# Reshaping a nanobody against a RelE/ParE family toxin

Our target was a type II toxin-antitoxin system RelE/ParE family toxin from Citromicrobium.

Target sequence: MTDLVISEAARADLREIVDYIARDNPERAETFLDELLARITAVAEHPQAYPVRTDWPVPVRAAVHRRYLIVFREQEQRVEIARVLHSARDIPAILRDQ

Starting nanobody, numbered sequentially like the target: QVQLQESGGGLEQPGGSLRLSCATSGVDIRKVLFGWYRQAPGKQRELVATFNKRGKATYADFVEGRFTISRDNAKNTVYLQMNGLRPEDTAVYYCHALRSSLADIGLLEYWGQGTQVTVSS

Folding the sequences together gives this model.
């Protein structure tokens, strides 16, 4: 079985996304969170389907949902969600500052 | 604590039907995200269907309209109606629940023990 962990940083990212959407559409914020969490679960079932990004400063993988990247690591039956970031952000710079 | 128990699997002929049940305890089924997954021998476990907290269902492409997910809130039970069964549907089917709250430290997911579905060739 693959263990799934959502890091403190990724939880903060998810809350920020939800809060942003909720300013104008609370109902959509809830359904979007559900979509993101379902995508995260699917990623954990098949983490090897997402190649390690060689163009980023750390060895992580990414999955896309809408305009967001789910950034994660996989090690020996454990998937850790590291960040959930809007694709327009400077992802390498954010990952470097961790 | 949260428990999920699948039932309703069995042997069926191609074109036949089965209804799987996932009985839940320890959680309100309206407050979790449900998924049905399956795993055939030698294959990776794959998503079959999901059911969000508001009752919206989604399905994997291979389902091709043959399966329907539903719930009975009074019985705290989620179902998978499987019609038009094919030999490639042979697998162990698992119920999965995800408690989706940002207030919880350590999101909690729960798996059932699985129920075998066998479709003869």
């Amino acid at each position: 079985m693959t263990d799934l962990v959502i890091s403190e940083a990724a939880r903060a990212d998810l809350r920020e996304i939800v809060d942003y959407i909720a300013r104008d559409n609370p109902e959509r914020a809830e359904t979007f969170l559900d979509e993101l969490l379902a995508r995260i679960t699917a990623v954990a079932e098949h983490p090897q389907a997402y190649p390690v990004r060689t163009d980023w400063p750390v060895p992580v993988r990414a999955a896309v949902h809408r305009r967001y990247l789910i950034v994660f690591r996989e090690q020996e039956q454990r998937v850790e969600i590291a960040r959930v970031l809007h694709s327009a952000r400077d992802i390498p710079a954010i990952l470097r500052d961790q | 604590q949260v428990q999920l128990q699948e039932s309703g699997g069995g042997l069926e002929q191609p074109g036949g039907s089965l209804r799987l049940s996932c009985a839940t305890s320890g959680v309100d089924i309206r407050k979790v995200l449900f998924g049905w997954y399956r795993q055939a021998p030698g294959k990776q476990r794959e998503l079959v269907a999901t059911f969000n907290k508001r009752g919206k269902a989604t399905y994997a492409d291979f389902v091709e309209g043959r399966f329907t997910i539903s719930r009975d809130n009074a019985k705290n039970t989620v179902y998978l109606q499987m019609n038009g069964l094919r030999p490639e549907d042979t697998a162990v089917y698992y119920c999965h629940a995800l408690r989706s709250s940002l207030a919880d430290i350590g999101l909690l997911e729960y798996w059932g023990q699985g129920t075998q579905v066998t479709v003869s060739s």

Every structure and binding outcome here came from computation, and none was measured.

## CDR3 and its neighbours

The first variant combined Ser100Ala and Glu109Asp in the binder's CDR3 loop. Ser100 had grazed the target's Asp34 and Leu37, and Glu109 its Thr2, Leu4 and Thr41. Relative to the starting baseline, the pair weakened the predicted association. No reliable pose emerged, and neither substitution could be singled out.

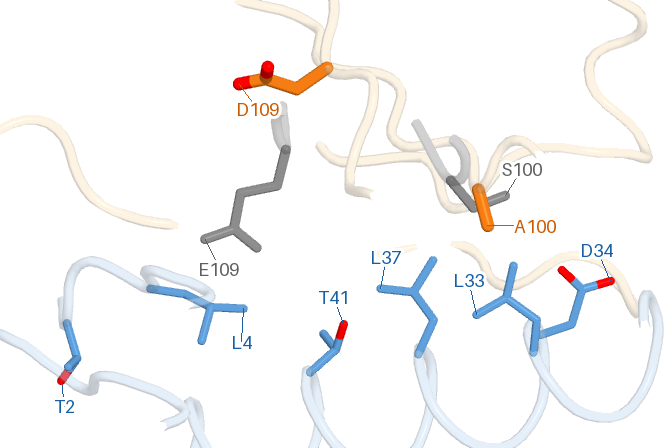
Ser100Ala and Glu109Asp near target Asp34, Leu37 and Thr41, with old side chains gray, new ones orange and target residues blue. In every panel, a dashed line is a polar contact in that particular model; only those that persist from model to model count as bonds in the text.

Next came Lys53Leu in CDR2 with Ser100Asp. Lys53 had formed a salt bridge with target Asp34, beside Ser100. The modelled grip was looser than before, and the binder's placement uncertain. Removing a positive charge while adding a negative one near Asp34 probably cost something.

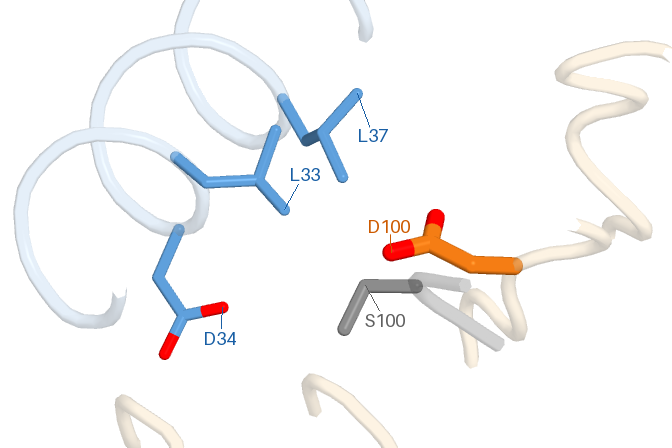
Ser100Asp laid onto the earlier pose, near target Leu33, Asp34 and Leu37.

Gly106Ser added a side chain where CDR3 had only brushed target Arg11. The model expected binding to rise sharply, and this became the baseline. Ser106 itself merely skimmed target Arg11 and Leu37, but binder Ser100 gained a hydrogen bond to target Asp34, and binder Glu109 settled against target Thr41. Serine, being less flexible than glycine, may have steadied the loop.

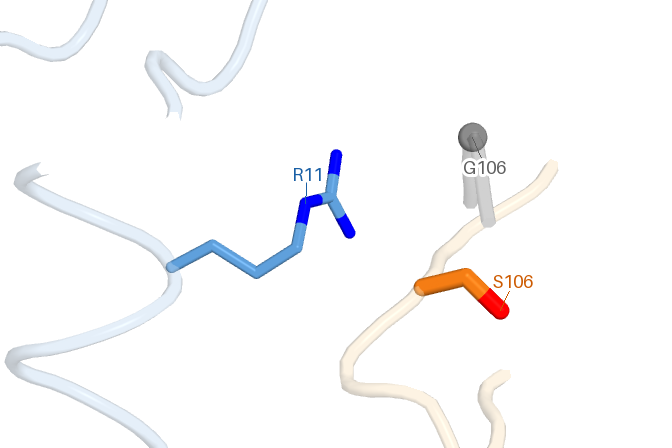
Gly106Ser near target Arg11, with the old binder laid onto the new pose.

His96Ile, Ser106Asn and Leu107Arg then arrived together. His96 and Ser106 had made only light contacts, whereas Leu107 lay against the target's Ile6, Leu37 and Thr41. The predicted result was a large loss relative to the baseline, with no dependable pose. A charge on that largely nonpolar patch was a plausible cause, though not an isolated one.

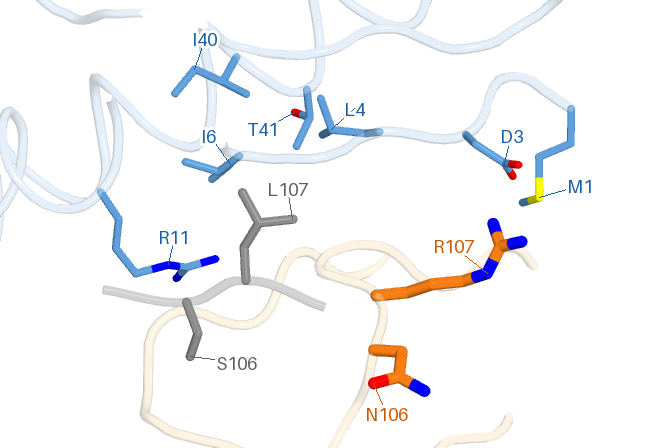
Leu107Arg and Ser106Asn laid onto the earlier pose, near target Ile6, Arg11 and Thr41.

Ser100Glu, on its own, replaced the serine bonded to target Asp34. The substitution badly hurt predicted binding and left the complex unresolved. Glutamate was probably too long for the site, and its charge would have opposed the aspartate's.

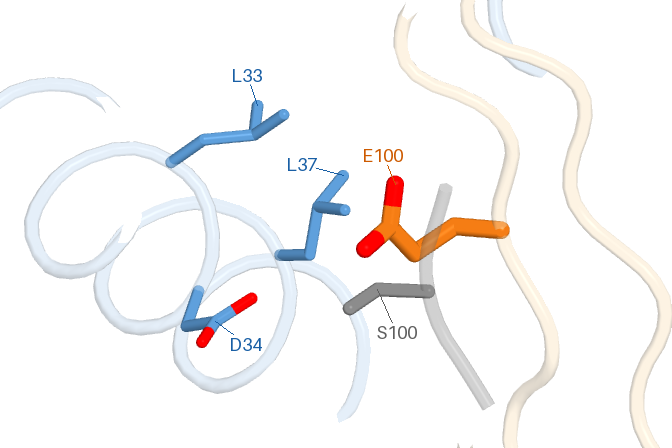
Ser100Glu beside target Leu33, Asp34 and Leu37.

Ser100Leu with Leu107Pro changed both that hydrogen-bonding serine and the leucine resting on target Ile6, Leu37 and Thr41. Together they greatly weakened the computed association, and no clear pose remained. Leucine lacks a hydroxyl and proline constrains the backbone, so either could have contributed.

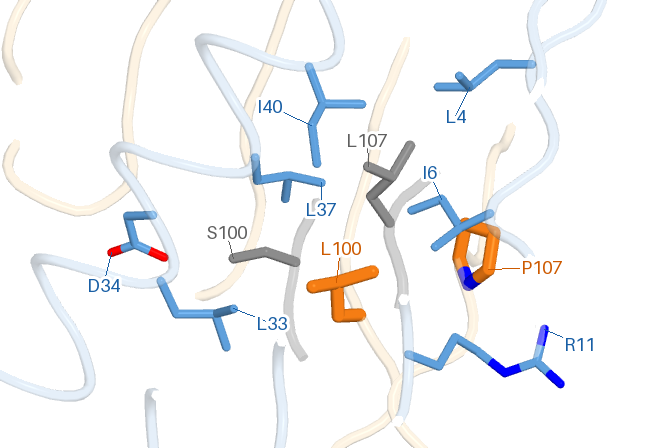
Leu107Pro and Ser100Leu near target Ile6, Asp34 and Leu37.

What about Ser100Asp with Ser106Asn, replacing the serines beside target Asp34 and Arg11? The predicted grip was far looser, with no trustworthy placement. An acid facing Asp34 was again suspect, although the asparagine could not be cleared.

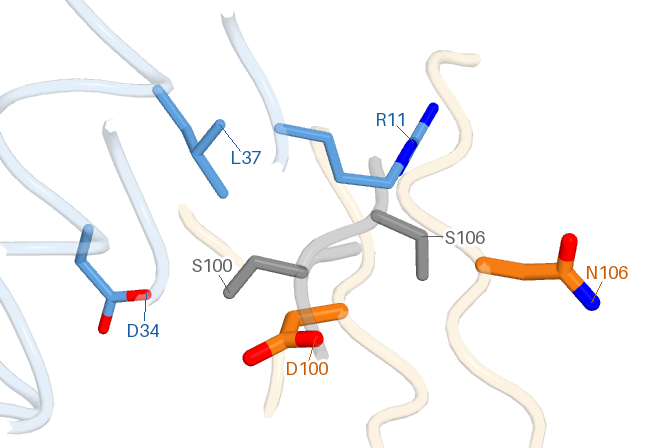
Ser100Asp and Ser106Asn laid onto the earlier pose, near target Arg11, Asp34 and Leu37.

## The loops along the target's helices

Arg30Ser and Asp104Thr changed a CDR1 residue without a stable partner and a CDR3 residue with a backbone hydrogen bond to target Arg11. Binding was expected to hold, and the baseline stayed. Thr104 lightly touched target Arg11 and Arg15, while binder Trp111 gained contact with target Glu45. Neither original side chain seemed essential.

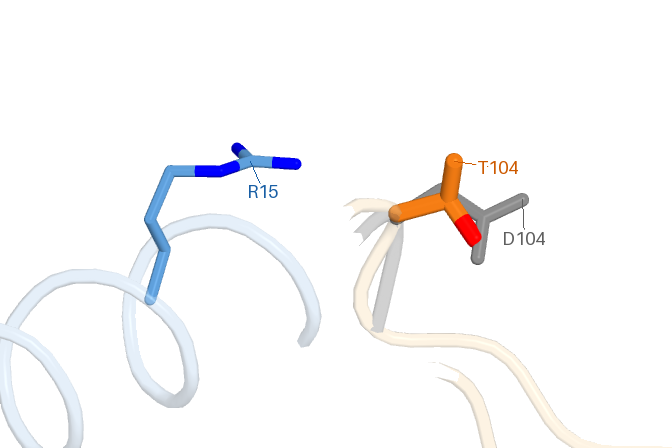
Asp104Thr beside target Arg15.

Arg54Met came with Ser100Asp. In CDR2, Arg54 had formed a salt bridge with target Glu27 and leaned on Thr31, while Ser100 bonded to target Asp34. The computed result was a heavy loss, and the binder found no convincing position. That fitted the other acidic substitutions at 100, leaving methionine's share unknown.

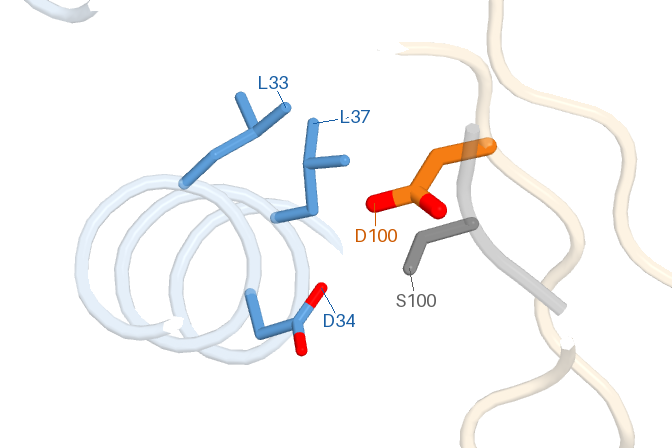
Ser100Asp beside target Leu33, Asp34 and Leu37.

Leu102Asn altered a CDR3 residue nestled against target Val18 and Leu33. It hurt modelled binding severely. The backbone hydrogen bond to target Arg15 survived, as did the Leu33 contact, but packing against Val18 disappeared. A polar amide apparently made a poor partner for this hydrophobic surface.

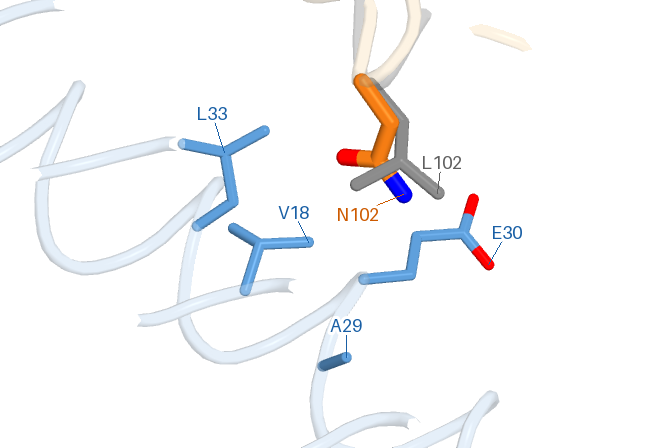
Leu102Asn among target Val18, Ala29, Glu30 and Leu33.

Then came Leu33Val, Arg54Lys and Ile105Gln. The binder's Leu33 had touched target Asp34, Arg54 had paired with target Glu27, and Ile105 had covered the target's Arg11, Leu14, Arg15 and Leu33. The trio greatly weakened the predicted association and gave no settled pose. Making the well-packed Ile105 polar was one likely reason, but all three remained candidates.

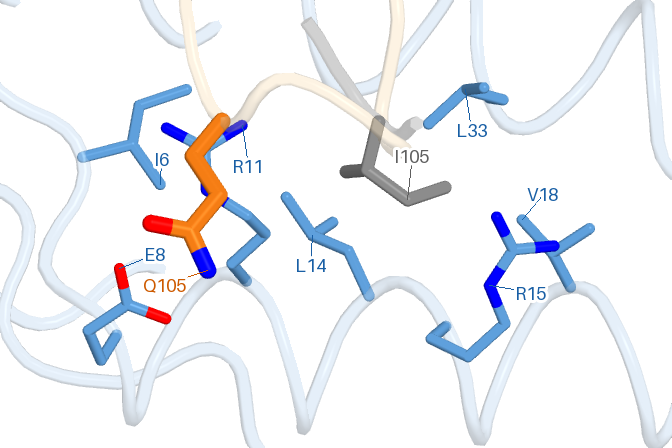
Ile105Gln laid onto the earlier pose, near target Arg11, Leu14, Arg15 and Leu33.

Phe34Met changed a CDR1 residue with no lasting target contact, while Arg54Gly removed the side chain reaching target Glu27 and Thr31. The modelled grip was tighter, and both were carried forward. Neither new residue held the target, but in the framework Tyr37 now met target Ala42 and Glu45, and Gln44 met target Gln48. Perhaps the binder had seated itself differently; the salt bridge, at least, appeared dispensable.

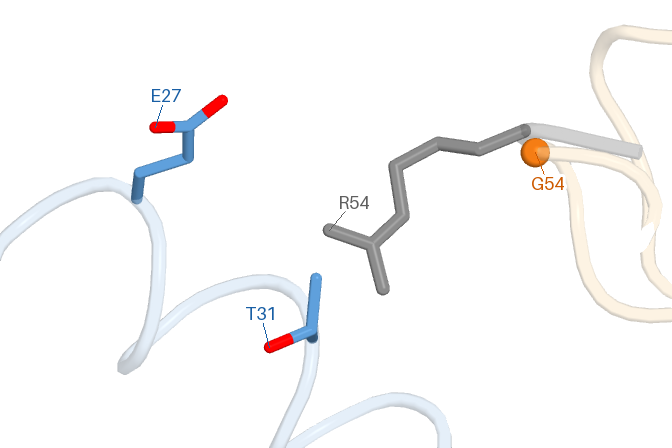
Arg54Gly near target Glu27 and Thr31.

Leu33Ile reshaped the binder's CDR1 side chain lying against target Asp34. The model expected binding to rise, giving us a new baseline. Isoleucine touched the same aspartate, so the contacts did not explain the gain.

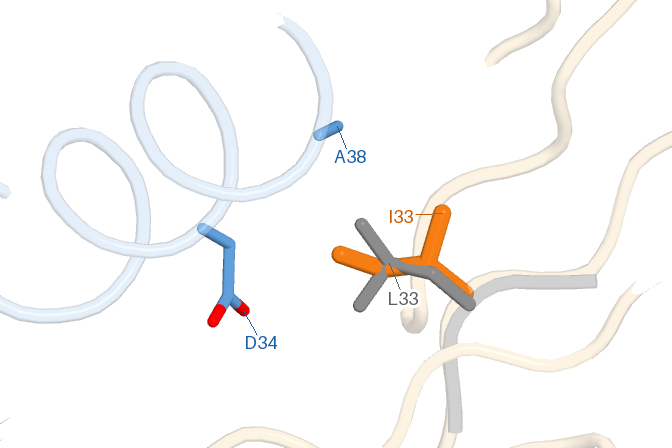
Binder Leu33Ile beside target Asp34 and Ala38.

## The CDR3 stretch from 102 to 107

Leu102Ile, Ala103Arg and Leu107Phe came as a set. Leu102 had rested on target Val18, Glu30 and Leu33, Ala103 had a backbone hydrogen bond to target Arg15, and Leu107 lay on target Leu4, Leu37 and Thr41. The predicted result was a gain, and all three joined the baseline.

Ile102 added target Ala29, Phe107 added target Ile6, and Arg103 kept the backbone bond. A close approach of like charges, binder Glu109 and target Glu45, also vanished. Fuller hydrophobic packing may have helped, though no single substitution could claim the credit.

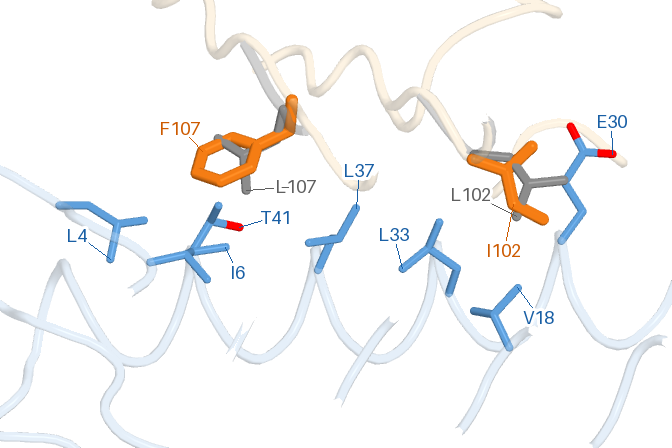
Leu102Ile and Leu107Phe against target Leu4, Ile6, Val18, Leu33 and Leu37.

Arg103Leu and Ser106Glu replaced the residue bonded through its backbone to target Arg15 and the serine skimming target Arg11 and Leu37. The pair hurt predicted binding. Yet the backbone bond persisted, and Glu106 even gained a salt bridge with Arg11. The contacts left this loss unexplained, and an extra salt bridge was evidently no guarantee.

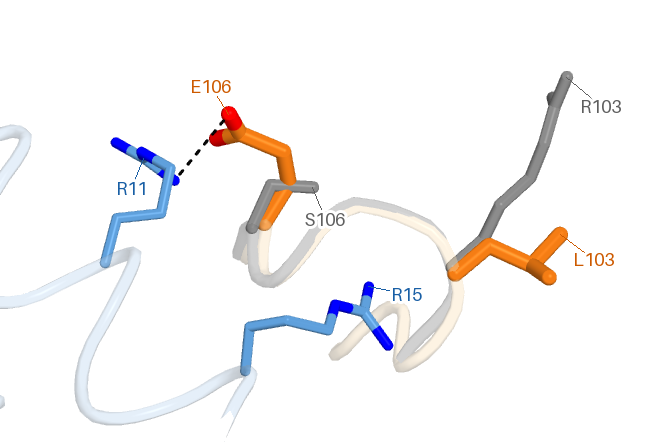
Ser106Glu and Arg103Leu near target Arg11 and Arg15.

Asp104Gln removed a charge from a residue that now only grazed target Arg11 and Arg15. It left the computed association about the same and was not kept. Glutamine made similarly faint contacts, while binder Ile102 lost touch with target Ala29. As with threonine earlier, this side chain seemed to matter little.

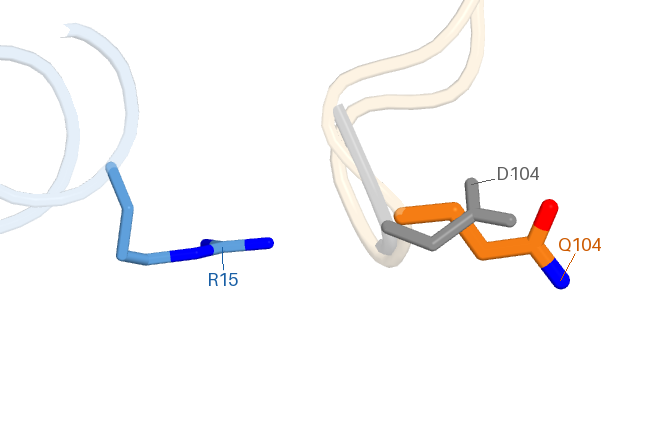
Asp104Gln beside target Arg15.

Ile105Glu and Phe107Leu changed the residues covering two target patches, one around Leu14 and Leu33, the other around Ile6 and Leu37. The predicted grip was far looser, with no credible pose. Leucine had served at 107 before, so suspicion fell mainly on putting a charge at 105, despite the target's nearby arginines.

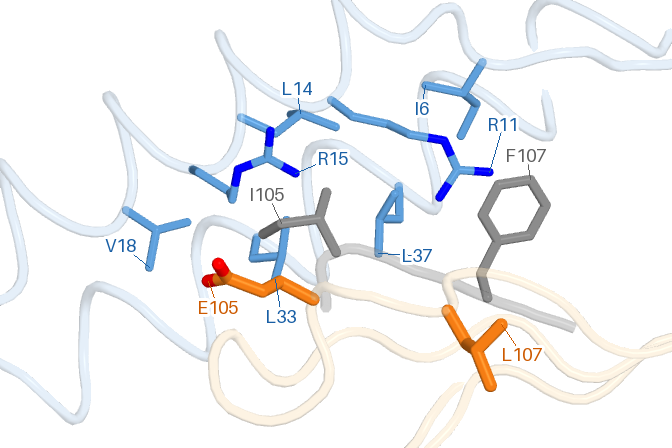
Ile105Glu and Phe107Leu near target Ile6, Arg11, Leu14, Arg15 and Leu37.

## CDR1 against target Asp34

Ile33Leu restored the binder's original residue where isoleucine had leaned on target Asp34. Binding was expected to fall, so isoleucine stayed. Leucine still touched Asp34, but framework Gln44 lost its hold on target Gln48, Arg45 lost its packing against target Glu45, and binder Lys56 approached the like-charged target Arg66. Branching at position 33 may have influenced how the whole nanobody sat.

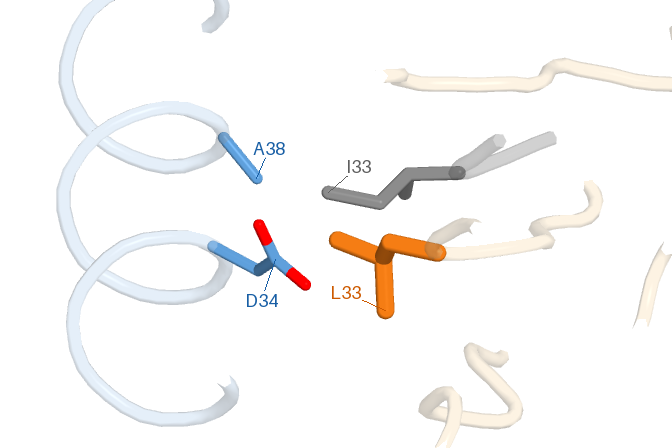
Binder Ile33Leu beside target Asp34 and Ala38.

## The whole interface

The best design carried Leu33Ile, Phe34Met, Arg54Gly, Leu102Ile, Ala103Arg, Gly106Ser and Leu107Phe. It was predicted to bind far better than the start, through a confidently modelled interface.

Final sequence: QVQLQESGGGLEQPGGSLRLSCATSGVDIRKVIMGWYRQAPGKQRELVATFNKGGKATYADFVEGRFTISRDNAKNTVYLQMNGLRPEDTAVYYCHALRSSIRDISFLEYWGQGTQVTVSS

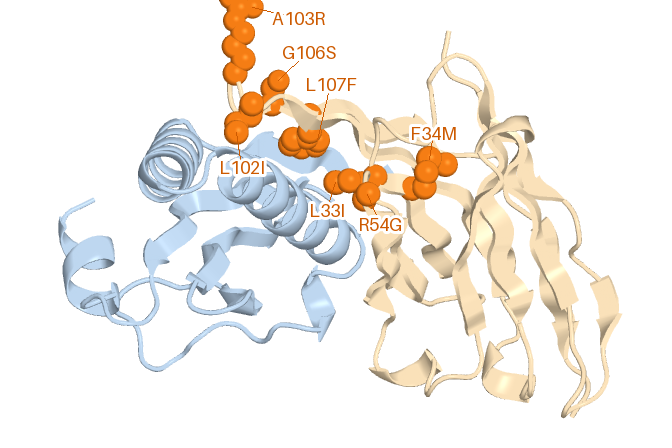
The final complex, with the target pale blue, the binder pale orange and side chains that differ from the start as orange spheres.

So what did this target want? The predictions favored hydrophobic CDR3 side chains: Ile102 against target Val18 and Leu33, Ile105 against Leu14, and Phe107 against Leu4, Ile6 and Leu37, alongside backbone hydrogen bonds to target Arg11 and Arg15. They favored serine at binder position 106, and surrounded target Asp34 with the binder's small polar Ser100, positive Lys53 and branched Ile33. Framework Tyr37, Gln44, Arg45, Leu47 and Trp111 extended the interface across the target's Ala42 to Gln48, although alternatives there went untested.

Binder position 104 appeared tolerant, and 54 needed no salt bridge. The predictions went against variants with acidic or bulky residues at 100, polar or charged ones at 102 or 105, larger ones at 106, and arginine or proline at 107, though among these only Ser100Glu and Leu102Asn were tested alone.